# Designing a minibinder against a Legionella LprI-like protein

The target is a lysozyme inhibitor LprI-like N-terminal domain-containing protein from Legionella, possibly a single domain of it.

Target sequence: MKFYKTYFLVVFFSIATSLHAEKYQYNGNCKFIGNVENFKHCLDEELVLYDRELNDLYKSYFNNKPSKYLRKAETSWIKFKEDDCDYIAAEVNGGSYYDVIYKACLINKTKVRINDLKRSFFFFGWFKNIKK

Starting minibinder: MASYSKVSKKDKKLARKFVKEFYKEVEKNLNGLTAEEVYDLLENDSEYMDSVVKRIAEKIRKRGGSKMSHDLSMFIQDIVLDVFEENQ

Predicted starting complex, target first:
């Protein structure tokens, strides 16, 4: 019986730690292997990659004649991502690591936004098919 | 304010210059459309807005500015709407 209680506490703490860490964890593909400058360079390259993917996705929505509402949502999202990533970078007191945390946060935000737009495009296509 | 922090000062300056040049072309009535008619197209026709963004972004690149990015594209869109709105 002591195994189940100990196992339950370990699982519970792991779940709580995972939820808290998601707020601050980098979700990209760069690896920190003891060289901050190489890590920063990788983050810069990865941000360019996801920025291009997002822009291409946004413009593909224009080819399906998106409304001015998407443009307004996107400009609001740009303001939000910058302010939220400033908050996150300042909150962990990055000091010399402020740039690293800020860039990692922007990558996370951009990947989430890409997924959000893809979900919106899927729903719109589904809805149009129902109305036919 | 601090928005568009990923768009360089050089790119912002070039974007404003070329958007103002575009506005002056419209004022000269070169395309047969009024500034109000162009503003309506910029607001409501995504293909028209994209054509304007592409033109301005290419001028920026030719002046040694950055390649198109999502943030630069959205910045140009904000600036062109602002310039046309301010001059109504």
């Amino acid at each position: 019986m002591k195994f189940y209680k100990t196992y339950f506490l370990v699982v519970f703490f792991s779940i709580a730690t995972s939820l808290h860490a998601e707020k601050y964890q980098y979700n990209g593909n760069c690896k920190f292997i003891g060289n901050v400058e190489n890590f920063k360079h990788c983050l810069d390259e990865e941000l360019v990659l996801y920025d291009r993917e997002l822009n291409d996705l946004y413009k593909s929505y224009f080819n399906n004649k998106p409304s001015k509402y998407l443009r307004k949502a996107e400009t609001s999202w740009i303001k939000f991502k910058e302010d939220d990533c400033d908050y996150i970078a300042a909150e962990v007191n990055g000091g010399s690591y402020y740039d690293v945390i800020y860039k990692a946060c922007l990558i996370n935000k951009t990947k989430v936004r890409i997924n959000d737009l893809k979900r919106s495009f899927f729903f719109f296509g589904w809805f149009k098919n129902i109305k036919k | 304010m601090a928005s568009y922090s990923k768009v360089s000062k050089k790119d912002k300056k070039l974007a404003r210059k070329f958007v103002k040049e575009f506005y002056k072309e419209v004022e000269k009535n070169l395309n047969g459309l009024t500034a109000e008619e162009v503003y309506d197209l910029l607001e409501n026709d995504s293909e028209y807005m994209d054509s304007v963004v592409k033109r301005i972004a290419e001028k920026i690149r030719k002046r040694g500015g950055s390649k198109m990015s999502h943030d630069l594209s959205m910045f140009i869109q904000d600036i062109v709407l602002d310039v046309f709105e301010e001059n109504q």

All structures and binding effects here are computed predictions, not measurements.

## Round 1: K6R + E43D + D71L

The modeled complex suggests that K6R + E43D + D71L greatly loosens binding relative to the template, the best design so far. In the template, binder K6 rests against target L106, while binder E43 and D71 form salt bridges with target R71 and K81. Leucine cannot keep the latter bridge, but the variant has no reliable pose to confirm a cause.

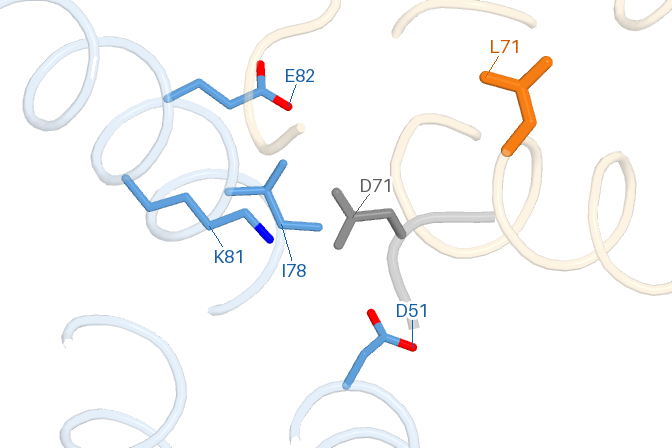
D71L overlaid on the template pose near target D51, I78, K81 and E82, with the old side chain gray, the new orange and target residues blue. Throughout, dashed lines are the polar contacts of just the one model drawn; the text goes by what most predictions agree on, which may be fewer bonds.

## Round 2: K54R + D71L + D78E

Checked in silico, K54R + D71L + D78E looks like a major downgrade, with no dependable pose. Arginine keeps binder position 54 positive beside target K59, leucine again removes the partner of target K81, and D78E lengthens a side chain that only grazed target T75.

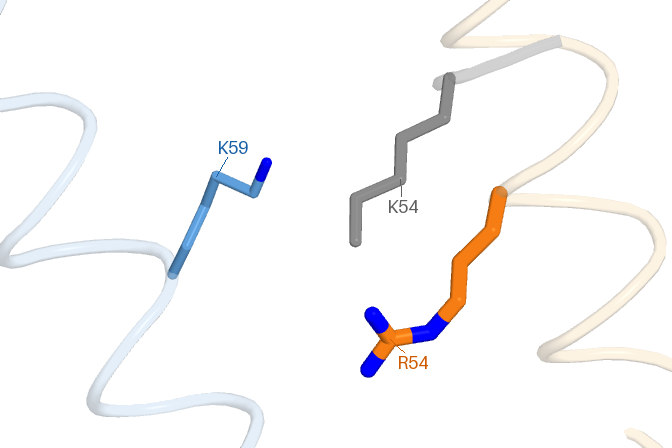
K54R overlaid on the template pose beside target K59.

## Round 3: E43L + D50E + D71E + S73A

The E43L + D50E + D71E + S73A variant, modeled with the target, is seemingly a far weaker binder and cannot be placed reliably. E43L forfeits the bridge to target R71. Binder D50 and D71, paired with target K59 and K81, keep their charge but grow longer, which may misalign them. Binder S73 only brushed target N55.

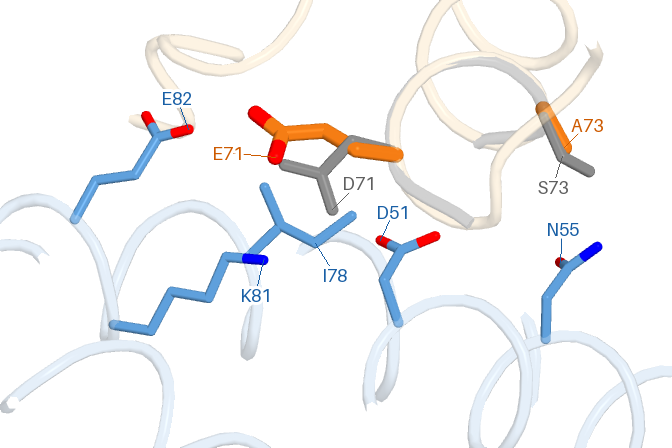
D71E and S73A overlaid on the template pose near target D51, N55, K81 and E82.

## Round 4: N44Q + E47N + L81R

With N44Q + E47N + L81R, the binder is predicted to bind much less strongly, and its pose is unresolved. Binder N44 and E47 had little or no contact, but L81 lay against target R71, where a second arginine could be repelled.

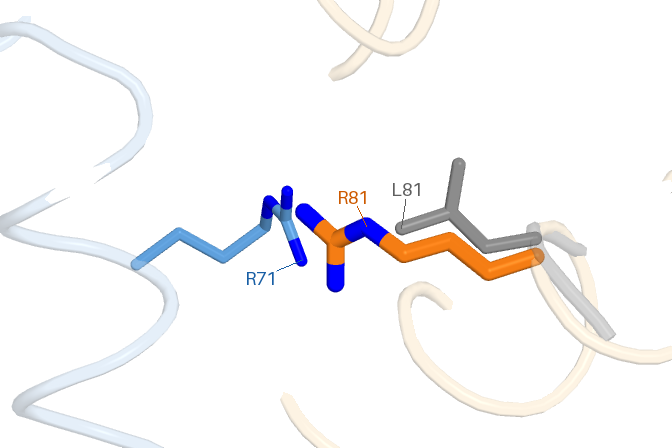
L81R overlaid on the template pose beside target R71.

## Round 5: N44Q + E47K + M74K

For predicted binding, N44Q + E47K + M74K is severely detrimental. Binder M74, in helix 4, nestled among target Y58, R71, E74, T75 and I78. Burying a charge there is plausibly costly, though no credible pose emerges and the two peripheral mutations may contribute.

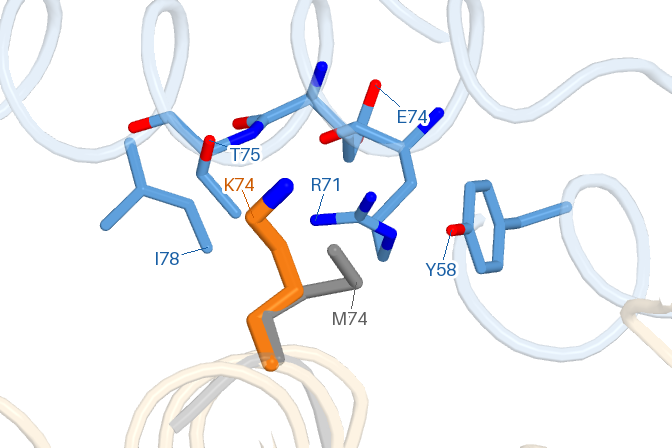
M74K overlaid on the template pose among target Y58, R71, E74, T75 and I78.

## Round 6: Y4Q + S69N + H70N

The binder carrying Y4Q + S69N + H70N falls far short of the template in modeled binding and finds no settled pose. Binder H70 lay against target L54 and Y58 and hydrogen-bonded to N55 and E74, while binder Y4 covered target I78. Replacing both rings with amides probably sacrifices packing. Binder S69 made only glancing contact.

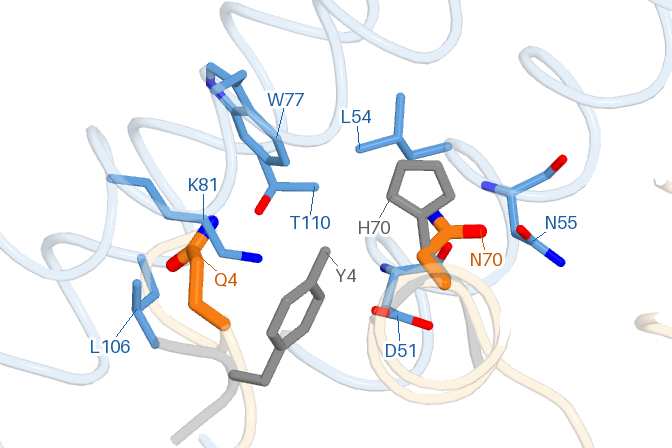
H70N and Y4Q overlaid on the template pose near target D51, L54, N55, W77 and L106.

## Round 7: Y4F + D71A + Q77N + L81Q

Modeling suggests that Y4F + D71A + Q77N + L81Q loosens binding sharply, leaving the pose uncertain. Y4F keeps the ring, but alanine cannot pair with target K81, and binder Q77 and L81 both leaned on target R71. Several supports may weaken together.

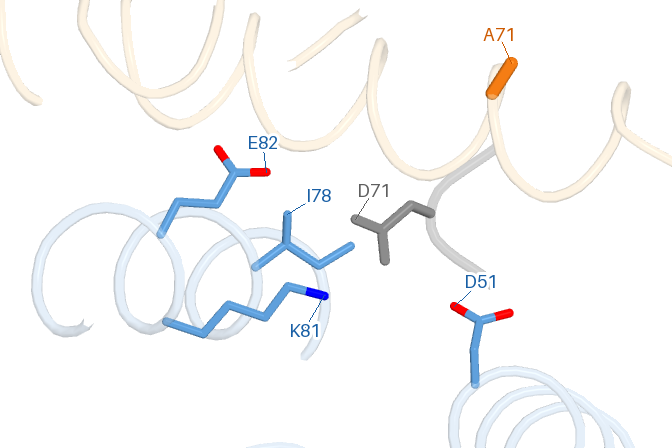
D71A overlaid on the template pose near target D51, I78, K81 and E82.

## Round 8: R61K + M74V + Q88M

In silico, R61K + M74V + Q88M looks like a steep downgrade, without a trustworthy pose. Only binder M74 had steady target contacts. Valine is shorter but still hydrophobic, and the contacts cannot tell which mutation is responsible.

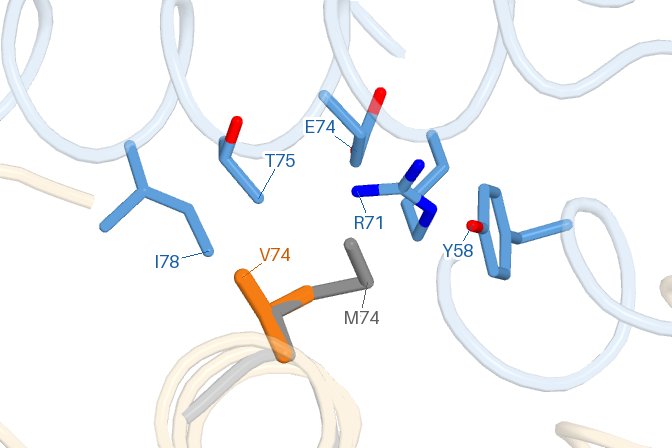
M74V overlaid on the template pose among target Y58, R71, E74, T75 and I78.

## Round 9: N44R + D50E

The modeled N44R + D50E variant is seemingly a weaker binder. Binder E50, in helix 3, keeps the bridge to target K59 but packs against that lysine instead of target F62. Binder R44 finds no lasting partner. Losing the aromatic contact may matter, even though binder K54 no longer crowds target K59.

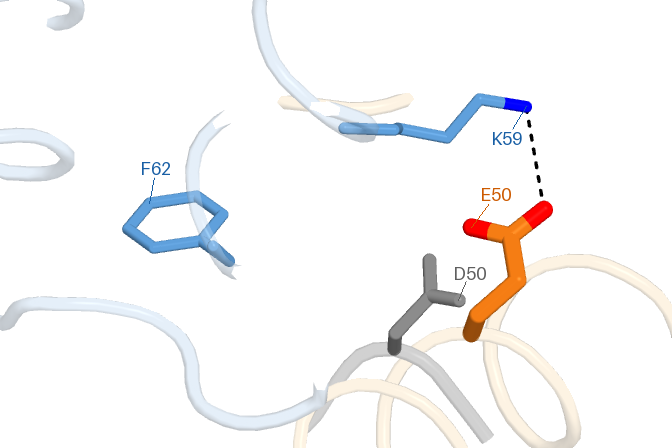
D50E with target K59 and F62.

## Round 10: Y4I + H70Y

With Y4I + H70Y, the binder is expected to bind more strongly, and this variant becomes the template. The pose shifts. Binder I4, in the N-terminal loop, leaves target I78 and E82 for L47, V48 and D51, and binder K6 trades target L106 for E82 and a bridge to D86. Binder Y70 loses the hydrogen bond to target N55 but reaches W77 and I78. Either the relocated loop or the larger ring could explain the gain.

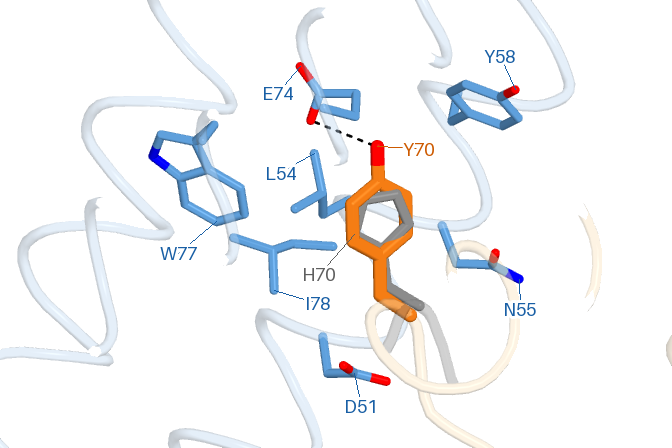
H70Y among target D51, L54, N55, Y58, E74, W77 and I78.

## Round 11: E43R + S46P + E47Q + D50Q

As far as modeled binding goes, E43R + S46P + E47Q + D50Q is highly detrimental, and no pose is convincing. Of these binder residues, only D50 held a steady contact, its bridge to target K59. Glutamine removes that charge, and proline may distort helix 3.

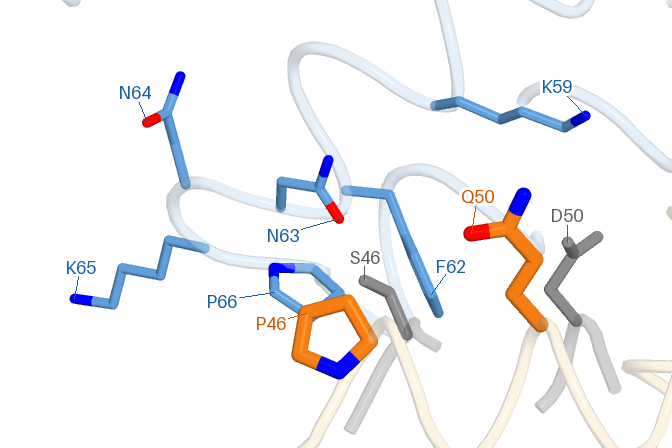
S46P and D50Q near target K59, F62, N63 and P66.

## Round 12: I4M + N44H + D71I

Carrying I4M + N44H + D71I, the binder badly underperforms the template in predicted binding, with no clear placement. I4M alters the side chain resting on target L47 and V48, and binder N44 was peripheral. D71I removes an acid near target D51 and E82 but also the bridge to K81, which may be worth more than the relief.

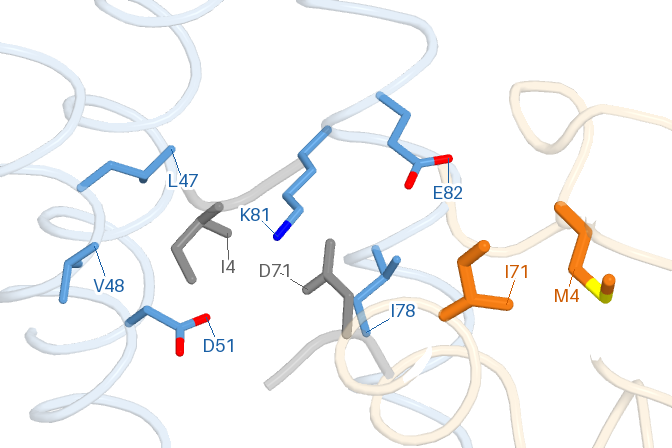
D71I and I4M overlaid on the template pose near target L47, V48, D51, K81 and E82.

## Round 13: I4F + N44D

The modeled complex indicates that I4F + N44D loosens binding considerably. Binder D44 has no steady partner. The pose shifts, putting binder F4 on target T75 and I78, much as Y4 once sat, and binder K6 abandons target D86 for L106. An aromatic ring at position 4 appears to favor the earlier loop arrangement.

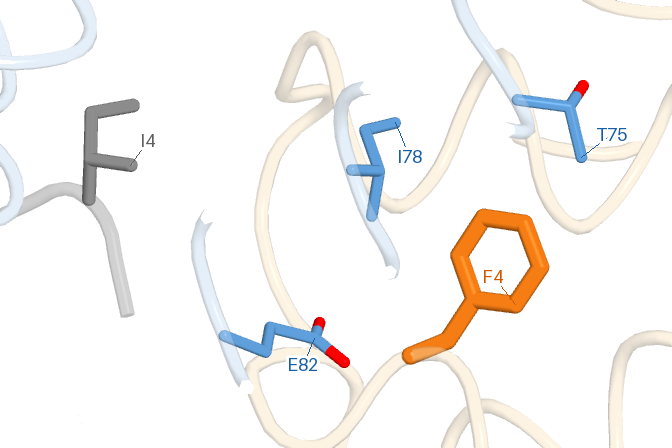
I4F near target T75, I78 and E82, with the old binder overlaid on the new pose.

## Round 14: Y70E + Q77A

Computationally, Y70E + Q77A looks like a large downgrade and yields no reliable pose. Glutamate replaces the binder's well-packed ring with a negative charge near target D51 and E74, probably a poor match. Alanine also removes binder Q77's hydrogen bond to target Y58.

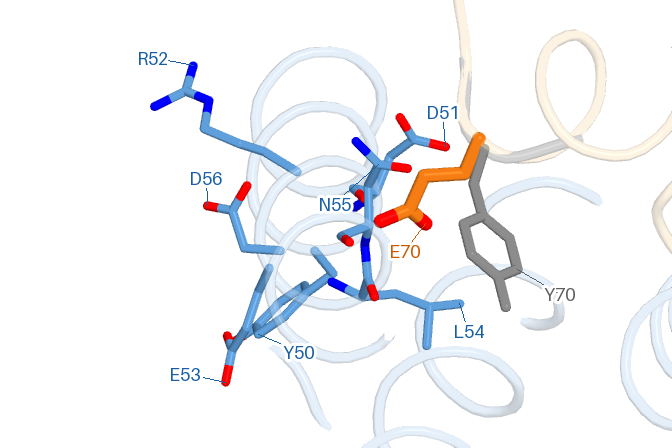
Y70E overlaid on the template pose near target D51, L54 and N55.

## Round 15: S46G + Y70H + S73Y + M74V

The S46G + Y70H + S73Y + M74V variant is seemingly a stronger binder in the model and becomes the template. Binder Y73 spreads over target N55, Y58 and K59, where serine hardly reached, and binder H70 regains its hydrogen bond to target N55. Binder V74 retains target Y58, E74 and I78, binder Q77 now packs against target Y58 and R71, and binder G46 skims target F62. Fuller coverage of Y58 may explain the gain. M74V, also present in round 8, is evidently tolerated in this setting.

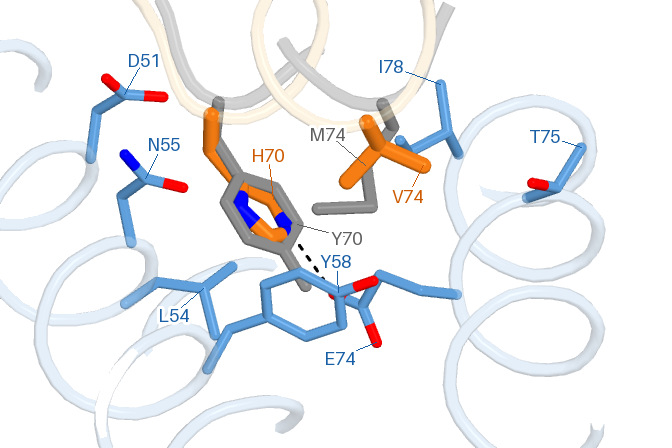
Y70H and M74V among target D51, L54, N55, Y58, E74, T75 and I78.

## Round 16: I4V + K54E + S69A

With I4V + K54E + S69A, the binder is predicted to bind more strongly, and all three are kept. K54E turns a like-charge encounter with target K59 into a salt bridge, an appealing though unisolated explanation. Binder V4 moves to target D44, binder M68 settles on target L47 and D51, and binder A69 makes a backbone hydrogen bond to target D51.

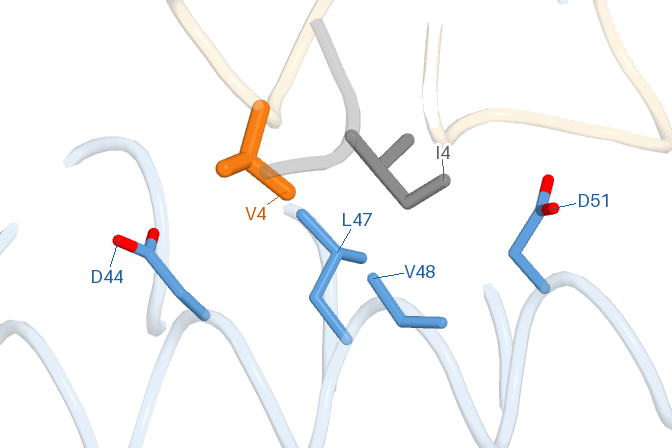
I4V near target D44, L47, V48 and D51.

## What the predictions favor

The round 16 design is the best overall, with a confidently modeled interface and far better predicted binding than the start. It carries Y4V + S46G + K54E + S69A + S73Y + M74V.

Final sequence: MASVSKVSKKDKKLARKFVKEFYKEVEKNLNGLTAEEVYDLLENDGEYMDSVVERIAEKIRKRGGSKMAHDLYVFIQDIVLDVFEENQ

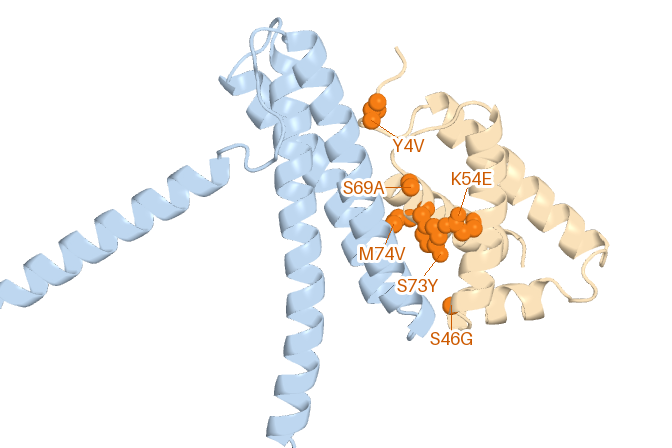
The final complex, with the target pale blue, the binder pale orange and side chains that differ from the start as orange spheres.

Because mutations always came in groups, each preference is an inference. Binder helix 4 carries most of the interface. The predictions favor histidine or tyrosine at binder position 70, against target L54, N55, Y58 and E74, with tyrosine at 73 and valine or methionine at 74 also covering target Y58. Binder Q77 and L81 pack against target R71.

Around this core, the models favor complementary charges: binder D50 and E54 for target K59, binder D71 for target K81, and binder D78 for target R71. Every variant replacing D71 is predicted to bind far worse, despite that residue's acidic neighbors on the target. In the binder's N-terminal loop, position 4 suits isoleucine or valine.

On the binder, the predictions argue against an aromatic ring at 4, a charge at 70 or 74, proline at 46, loss of the acid at 50, and positive side chains facing target K59 or R71.